User: What is the target, and where is the site?

Model: It is the glycine cleavage system H protein from a Planctomycetota bacterium. The site is a largely helical, acid-rich stretch near the C-terminus, with an adjoining strand and loops. All structures and outcomes here are model predictions, with no experimental check.

User: Here is the target sequence: MGRPDGYRYLKTHEWARVEGEFTYIGLSDYAIRHLSDLVFLDLPDVGQDIMQNEPVGEIESVKAVSDLYAPMTGEVVERNDRLIEELETLKKDPWNEGWMLKVRMEKPSEFDNLLDDAAYQRVVDSSE

And here is the starting antibody Fv: VH: EVQLVQSGAEVKKPGASVKVSCKASGYTFADSLMYWVRQAPGQGLEWIGEIDPGEGTKNFNEKFKSRATLTVDTSTSTAYLELSSLRSEDTAVYYCARDNAYFYWGQGTLVTVSS VL: DIQMTQSPSSLSASVGDRVTITCKASQNSRKFVAWFQQKPGKAPKGLIYSSKKLDSGVPSRFSGSGSGTDFTLTISSLQPEDFATYYCQQLNSYPLTFGQGTKVEIK

Structure prediction before any mutation:
Amino acid sequence: MGRPDGYRYLKTHEWARVEGEFTYIGLSDYAIRHLSDLVFLDLPDVGQDIMQNEPVGEIESVKAVSDLYAPMTGEVVERNDRLIEELETLKKDPWNEGWMLKVRMEKPSEFDNLLDDAAYQRVVDSSE
Amino acid sequence: EVQLVQSGAEVKKPGASVKVSCKASGYTFADSLMYWVRQAPGQGLEWIGEIDPGEGTKNFNEKFKSRATLTVDTSTSTAYLELSSLRSEDTAVYYCARDNAYFYWGQGTLVTVSS
Amino acid sequence: DIQMTQSPSSLSASVGDRVTITCKASQNSRKFVAWFQQKPGKAPKGLIYSSKKLDSGVPSRFSGSGSGTDFTLTISSLQPEDFATYYCQQLNSYPLTFGQGTKVEIK
Repeated sequence: MGRPDGYRYLKTHEWARVEGEFTYIGLSDYAIRHLSDLVFLDLPDVGQDIMQNEPVGEIESVKAVSDLYAPMTGEVVERNDRLIEELETLKKDPWNEGWMLKVRMEKPSEFDNLLDDAAYQRVVDSSE
Repeated sequence: EVQLVQSGAEVKKPGASVKVSCKASGYTFADSLMYWVRQAPGQGLEWIGEIDPGEGTKNFNEKFKSRATLTVDTSTSTAYLELSSLRSEDTAVYYCARDNAYFYWGQGTLVTVSS
Repeated sequence: DIQMTQSPSSLSASVGDRVTITCKASQNSRKFVAWFQQKPGKAPKGLIYSSKKLDSGVPSRFSGSGSGTDFTLTISSLQPEDFATYYCQQLNSYPLTFGQGTKVEIK
């Protein structure tokens, strides 16, 4: 029923989880459900630097194009290119298989600034 | 390191207003919700309300909604609680806290309301 | 509004004792309960979030459990610095209400 343990969120629904010196970044199931039919996902290249709260990419559905914002500052070390080729994965598993970027964290303490599960749930509840 | 530093103690007469400040440092102010709590002498914690510093949205305990104002100044990373029409039962220590684990609290501000 | 009812309101214990404090929510609060410790004259300090996760720097003798309406804070072996008042808070829905507190005193 709930979201996985250990994830944190931006108000714009991007998630982060930390594994060692790296963080994985994706988009929550709430956001995916509200995006209708997905048609395009644009992500930064491996080697690019990203900064917390800045736009890093786009997700497009038949209805709209939305910016994706970085939850964490760091260097992109891996991009989930299979996901770009098969966007239905986001609807099936936005948490494990639906990761978008793997980032070497430059500022690990930024994770503590992100919304925890309780605060994020209240954002979701107020959006109804 | 995250710090929340509150303004100093206040003594007020009934009917006056008080404005308590809470200056945040060590994190991006707009990214975390902030709430206010008070504690009357010898009593428990009473939640007053919460503000989203980035979007300005607010939620209040209904008990305080008509008298409490929550604001922020993002240029100084400072949150404010203003409580109007003070009564003696408003005598308490007022705290700001970041509404996010890991939790951080200000040191508290004693507001005394007496004739 | 969700009311949080703590029990007991106070207790006396010795160093080394296992202490259990409960908090009952009047409505389903999922796992969104936090626990705080407060010593006289000091601000509260976070102990537990999401019903069972330790806050920063909190000793492992503290643990939390529960979901829905019944939540528990446990101190496995009470230490001298643990004599304080403990509060639960639900973070499920506004207003974000606290329990009335449980004072843990030295026997």

How are residues and designs named?

Model: Binder residues carry HC or LC for heavy or light chain, and unprefixed residues are the target's. Numbering is sequential along each chain. Each trial mutates the template, meaning the best design so far, and is compared with it.

User: What is your best estimate: does HC Ala101Gly + HC Tyr102Leu strengthen, weaken or preserve predicted binding?

Model: Strengthens, by this estimate, and both mutations enter the template. In CDR-H3, the HC Ala101 backbone hydrogen-bonds to Arg8 and Asp116, whereas glycine only grazes Asp116. HC Leu102 rests against Asp112 as the tyrosine does. HC Asn100 gains a backbone bond to Arg8 but loses its bond to Asp116, and HC Arg98 loses one to Asp112. The loop may settle more comfortably with smaller residues, but neither mutation can be credited alone.

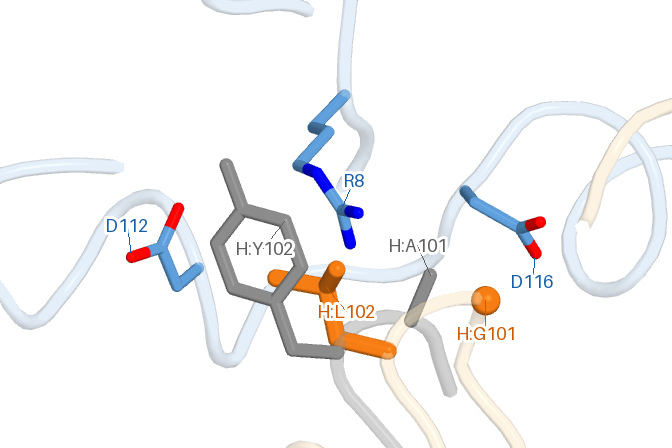
HC Ala101Gly + HC Tyr102Leu near Arg8, Asp112 and Asp116, with old side chains gray, new ones orange and target residues blue. In every panel, a dashed line is a polar contact in that particular model; some don't hold up in repeat predictions, and the text doesn't count them.

User: Is the HC Arg98Gly variant an upgrade or a downgrade for binding?

Model: A large predicted downgrade. HC Arg98, at the base of CDR-H3, hydrogen-bonds to Asn113, and with glycine the model cannot place the antibody reliably. Losing that bond and loosening the loop could both contribute.

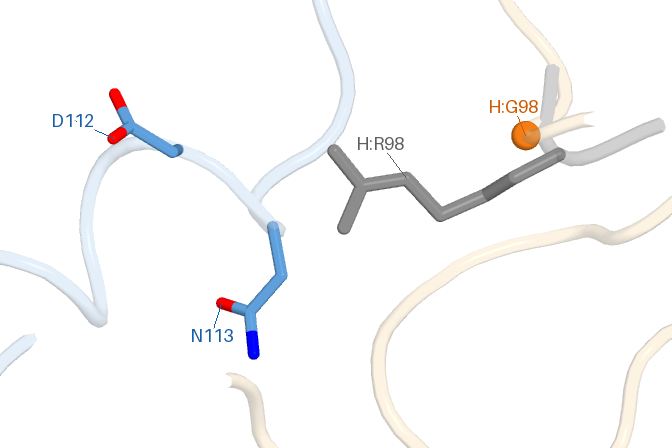
HC Arg98Gly beside Asp112 and Asn113.

User: Would HC Leu33Ile be expected to bind less well than the template?

Model: Yes, much weaker binding is predicted. HC Leu33 in CDR-H1 lies against Ala119, while the isoleucine variant has no dependable pose. Isoleucine is similarly hydrophobic but branches nearer the backbone, so shape probably matters here.

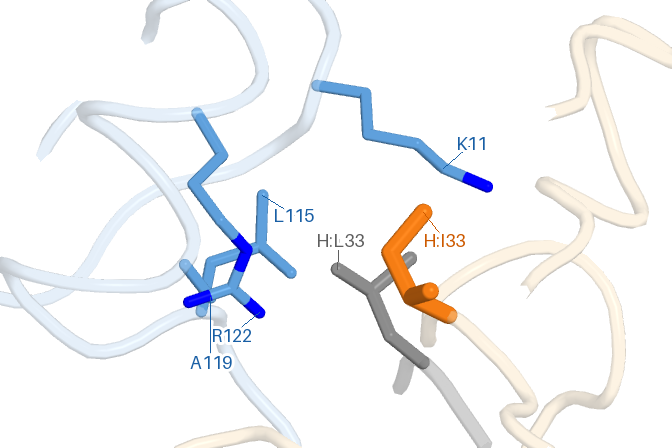
HC Leu33Ile with Lys11, Leu115, Ala119 and Arg122.

User: Does HC Asn100Tyr + LC Arg30Ser strengthen, weaken or preserve predicted binding?

Model: Weakens it greatly, by this estimate. HC Asn100 hydrogen-bonds to the backbone of Asp112, Asn113 and Leu114, and through its own backbone to Arg8. LC Arg30 in CDR-L1 leans on Gln121. The variant's placement is uncertain, and this trial cannot separate the two mutations.

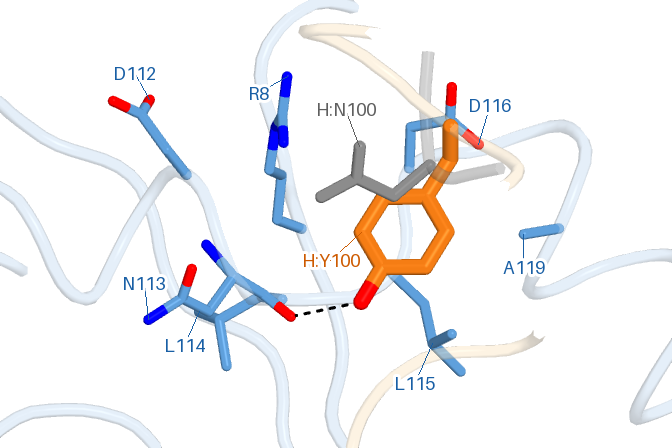
HC Asn100Tyr near Arg8, Asp112 through Asp116, and Ala119.

User: Is HC Asn100Tyr alone an upgrade or a downgrade?

Model: A steep downgrade in predicted binding. Tyrosine touches Asn113 through Asp116 and Ala119, but the asparagine's hydrogen bonds vanish. HC Ala30 and HC Asp52 also lose contacts with Lys11, although HC Arg98 regains Asp112. Bulk apparently cannot replace a small amide matched to exposed backbone. This mutation suffices for a large loss, leaving the effect of LC Arg30Ser unknown.

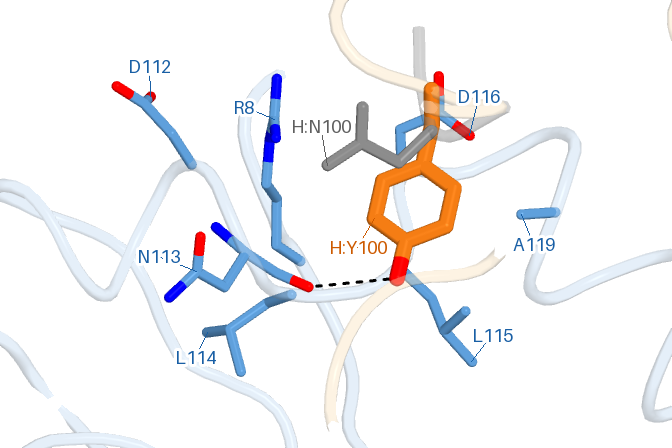
HC Asn100Tyr alone, with Arg8, Asp112 through Asp116, and Ala119.

User: Should HC Asp31Arg + HC Asp99Phe be expected to bind less well than the template?

Model: Yes, weaker binding is expected. In CDR-H1, HC Arg31 trades the aspartate's hydrogen bond to Asn53 for one to Gln52 and touches Asn113. In CDR-H3, HC Phe99 gives up a salt bridge with Arg122 and merely brushes Asp116. Contacts with Lys11 reshuffle, and HC Ser32 loses its bond to Asn113. The missing salt bridge is a plausible cause, though neither mutation is isolated.

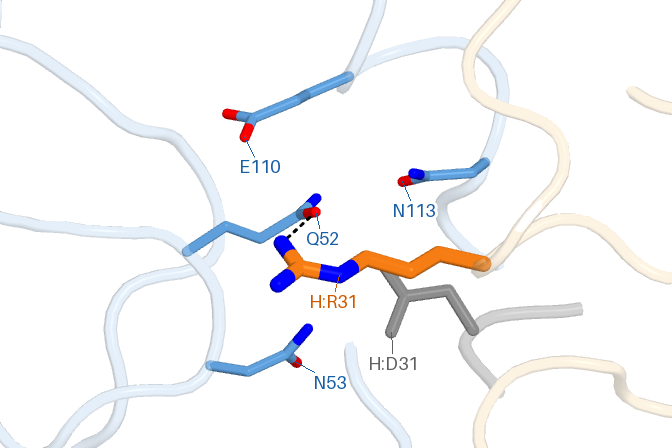
HC Asp31Arg near Gln52, Asn53, Glu110 and Asn113.

User: By your estimate, does LC Asp55Gln strengthen, weaken or preserve modelled binding?

Model: Strengthens, by this estimate, so it joins the template. Neither residue at this CDR-L2 position keeps steady contact with the target, but HC Leu102 now also meets Arg8. Removing a negative charge may help against an acidic target, though the contacts do not establish why.

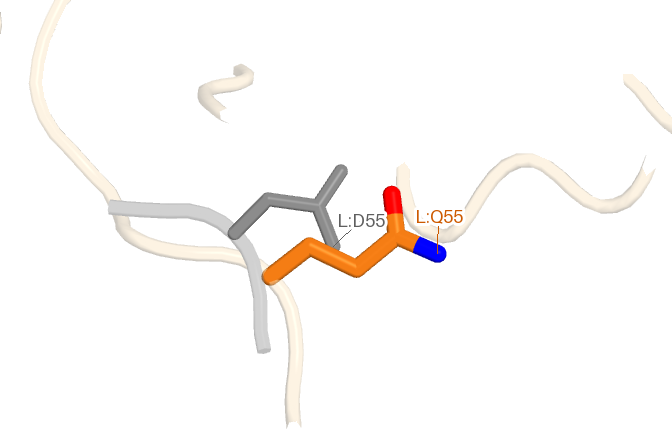
LC Asp55Gln, with no target residue near enough to draw.

User: Is LC Tyr94Ala an upgrade or a downgrade?

Model: A major downgrade, as modelled. LC Tyr94 in CDR-L3 both hydrogen-bonds to Arg122 and lies against it, while alanine has no lasting target contact. An aromatic ring with a hydroxyl suits arginine, and a methyl group presumably cannot reach it.

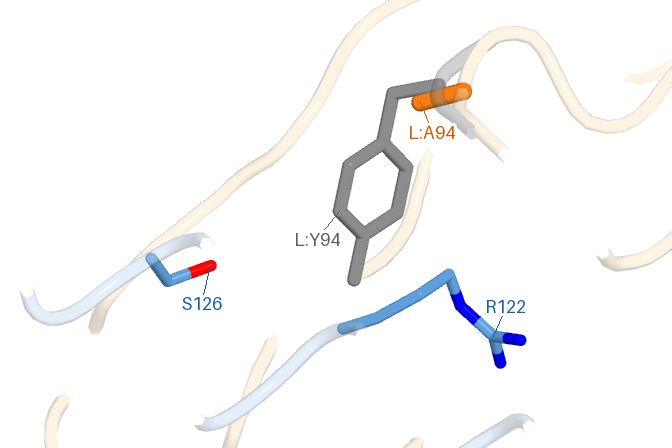
LC Tyr94Ala beside Arg122 and Ser126.

User: Is LC Tyr94Arg predicted to bind less well than the template?

Model: Yes, far weaker binding is predicted, and no trustworthy pose emerges. Arginine has the reach that alanine lacks, but would bring positive charge toward Arg122. Both results suggest that the tyrosine's particular chemistry is needed.

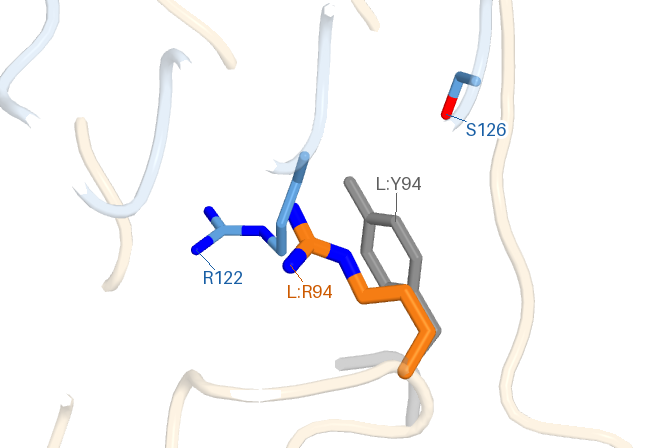
An overlay of LC Tyr94Arg with Arg122 and Ser126.

User: Does LC Leu96Phe strengthen, weaken or preserve computed binding?

Model: Weakens it sharply, by this estimate. LC Leu96, also in CDR-L3, nestles against Arg122, and with phenylalanine the model finds no convincing arrangement. The rigid ring may crowd the space around that arginine.

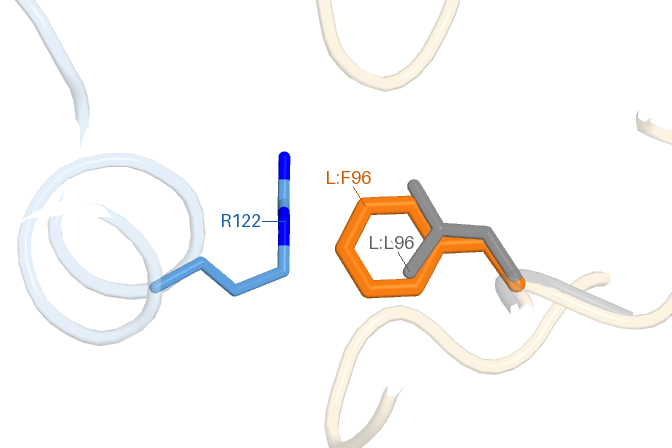
An overlay of LC Leu96Phe with Arg122.

User: On the template carrying LC Gln55, is HC Leu33Ile an upgrade or a downgrade?

Model: Again a large predicted downgrade. Isoleucine fails to keep the leucine's contact with Ala119. HC Glu50 also loses its salt bridge with Arg122, and HC Leu102 its contact with Arg8, suggesting that a small change of shape disturbs the wider fit.

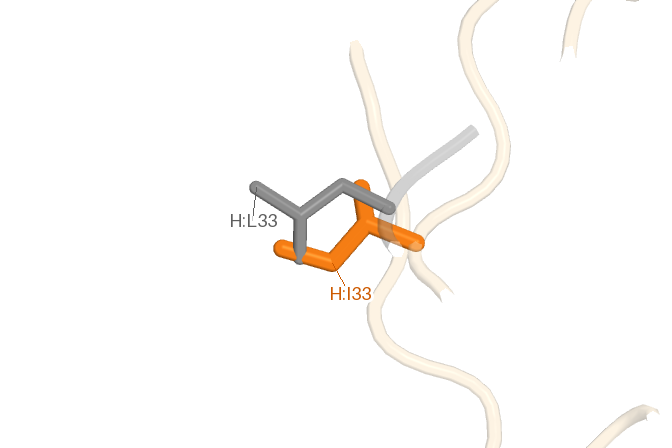
An overlay of HC Leu33Ile, with no target residue within drawing range.

User: Would HC Leu102Asp be expected to bind less well than the template?

Model: Yes, weaker binding is expected. Leucine lies against Arg8 and Asp112, whereas aspartate puts a negative charge close to Asp112 without pairing with Arg8. Repulsion probably outweighs the hydrogen bonds gained from HC Asp31 to Gln52 and from HC Arg98 to Asp112.

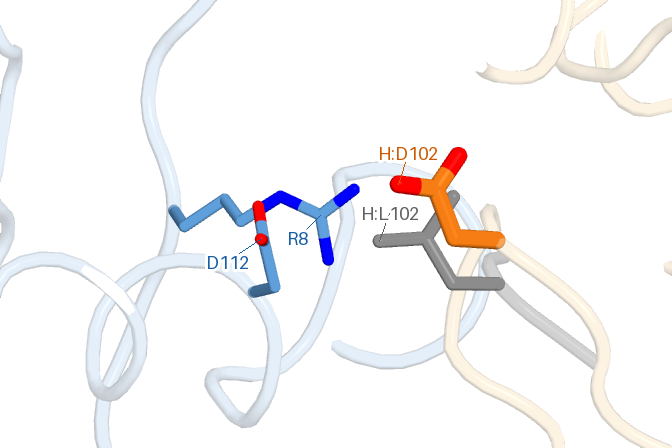
HC Leu102Asp with Arg8 and Asp112.

User: What is your estimate for HC Asp99Trp: is predicted binding stronger, weaker or preserved?

Model: Much weaker, by this estimate. Tryptophan cannot form the aspartate's salt bridge with Arg122, and the variant has no reliable placement. Its size may add to the cost of losing the charge.

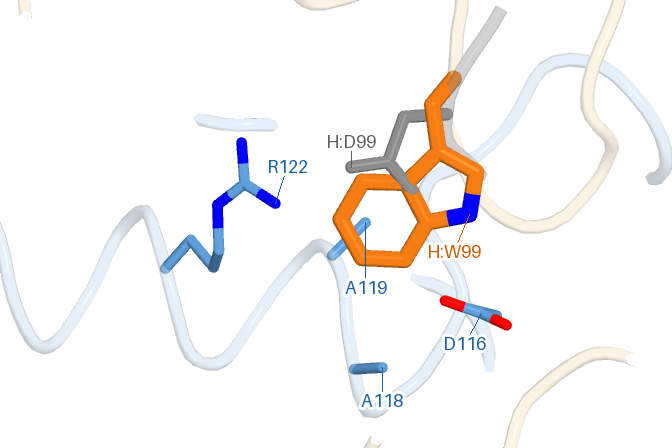
HC Asp99Trp among Asp116, Ala118, Ala119 and Arg122.

User: Is HC Asp99Tyr an upgrade or a downgrade?

Model: A severe predicted downgrade, also without a credible pose. A hydroxyl seems no substitute for the carboxylate facing Arg122. Every aromatic tried here removes that salt bridge and fares worse, although the contacts do not explain why the phenylalanine variant, with its accompanying mutation, suffers less.

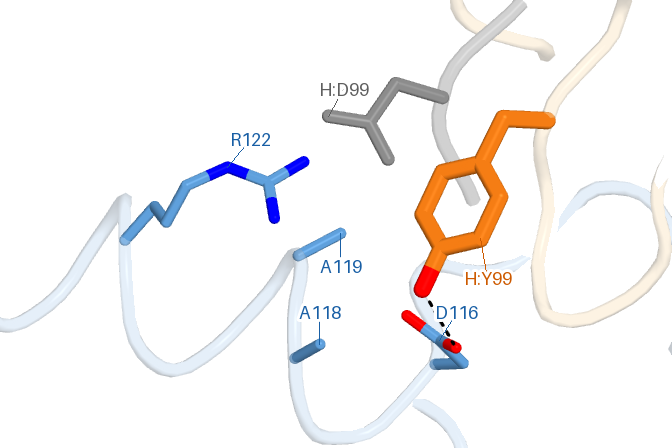
HC Asp99Tyr among Asp116, Ala118, Ala119 and Arg122.

User: Would LC Leu96Tyr be expected to bind less well than the template?

Model: Yes, far weaker binding is predicted. The leucine's fit against Arg122 gives way to an uncertain pose, as with phenylalanine. Tyrosine suits Arg122 from LC position 94, but there may be no room for a ring here.

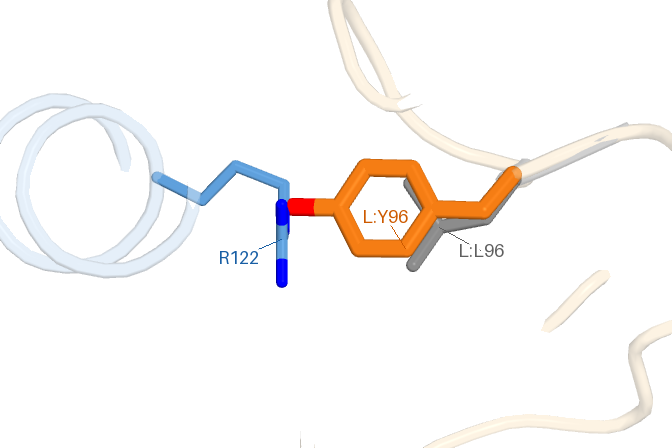
An overlay of LC Leu96Tyr with Arg122.

User: Does LC Asn92Ser strengthen, weaken or preserve predicted binding?

Model: Strengthens, by this estimate, and the mutation is carried into the template. LC Asn92 in CDR-L3 only skims Arg122, and serine skims both Arg122 and Asp125. A smaller polar group may sit more easily beside the helix, but such faint contacts do not explain the gain.

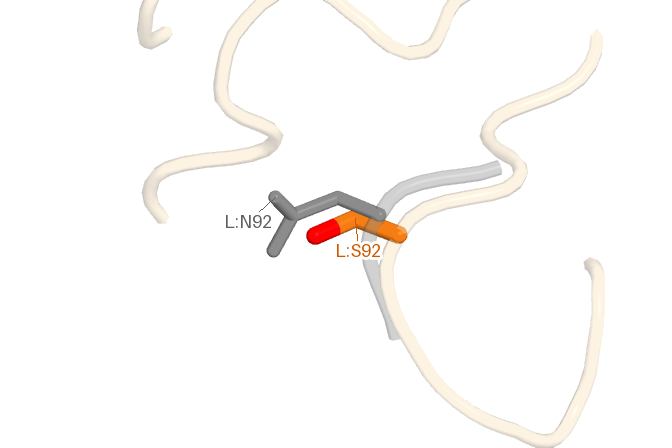
LC Asn92Ser, with no target residue near enough to draw.

User: Is LC Leu96Asp an upgrade or a downgrade?

Model: A large predicted downgrade. Aspartate might seem a natural partner for Arg122, yet it loses the leucine's contact, forms no steady replacement, and the antibody adopts a different pose. Together with the aromatic variants, this suggests a need for a medium-sized nonpolar side chain.

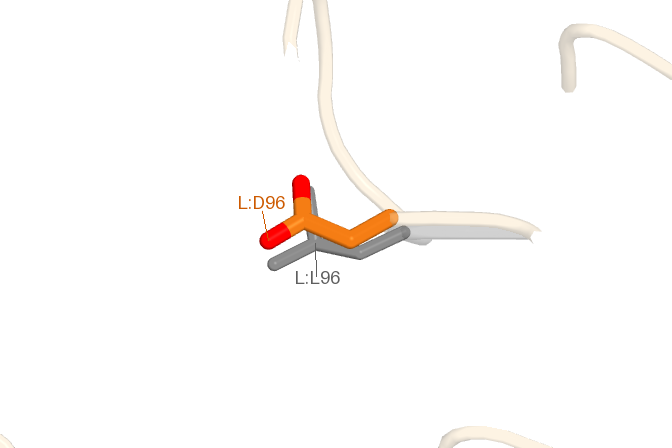
An overlay of LC Leu96Asp, with no target residue within drawing range.

User: Which design comes out best overall?

Model: The one carrying HC Ala101Gly + HC Tyr102Leu + LC Asp55Gln + LC Asn92Ser. Its predicted binding is far better than the starting design's, and its interface is modelled with confidence.

Its sequence is: VH: EVQLVQSGAEVKKPGASVKVSCKASGYTFADSLMYWVRQAPGQGLEWIGEIDPGEGTKNFNEKFKSRATLTVDTSTSTAYLELSSLRSEDTAVYYCARDNGLFYWGQGTLVTVSS VL: DIQMTQSPSSLSASVGDRVTITCKASQNSRKFVAWFQQKPGKAPKGLIYSSKKLQSGVPSRFSGSGSGTDFTLTISSLQPEDFATYYCQQLSSYPLTFGQGTKVEIK

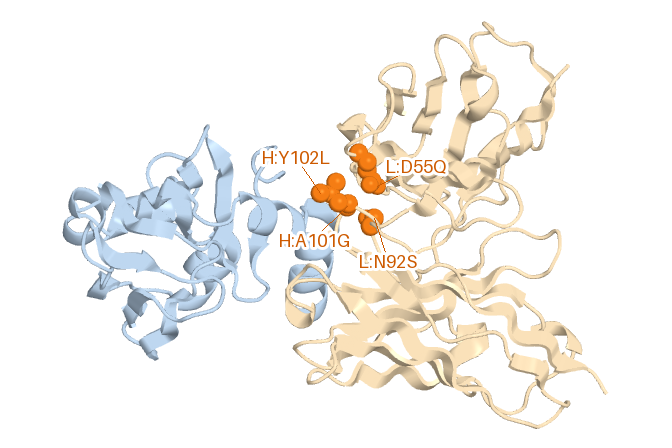
The whole final complex, with the target pale blue, the binder pale orange and side chains that differ from the start as orange spheres.

User: What does this target want from a binder?

Model: The predictions favor surrounding Arg122 with complementary chemistry: salt bridges from HC Glu50 and HC Asp99, a ring and hydroxyl from LC Tyr94, a nonpolar contact from LC Leu96, and a backbone hydrogen bond from LC Leu91.

They also favor precise hydrogen bonding around Asn113, with the small amide of HC Asn100 reaching the target backbone and HC Arg98 bonding to Asn113 itself. HC position 33 prefers leucine to isoleucine, and HC position 102 prefers leucine to aspartate beside Asp112.

Further out, the model pairs HC Asp52 with Lys11, LC Arg30 with Asp125, LC Lys31 with Asp117, and LC Lys53 with Asp5. LC Phe32 covers Asp117, Ala118 and Gln121. No trial isolates these contacts, so their importance is less certain.

The predicted gains come from modest changes beside the main contacts: glycine and leucine together at HC positions 101 and 102, neutral glutamine at LC position 55, and serine at LC position 92. The predictions favor keeping the central hydrogen bonds and salt bridges while avoiding aromatics at HC positions 99 and 100, rings or an acid at LC position 96, and like charges next to Asp112 or Arg122.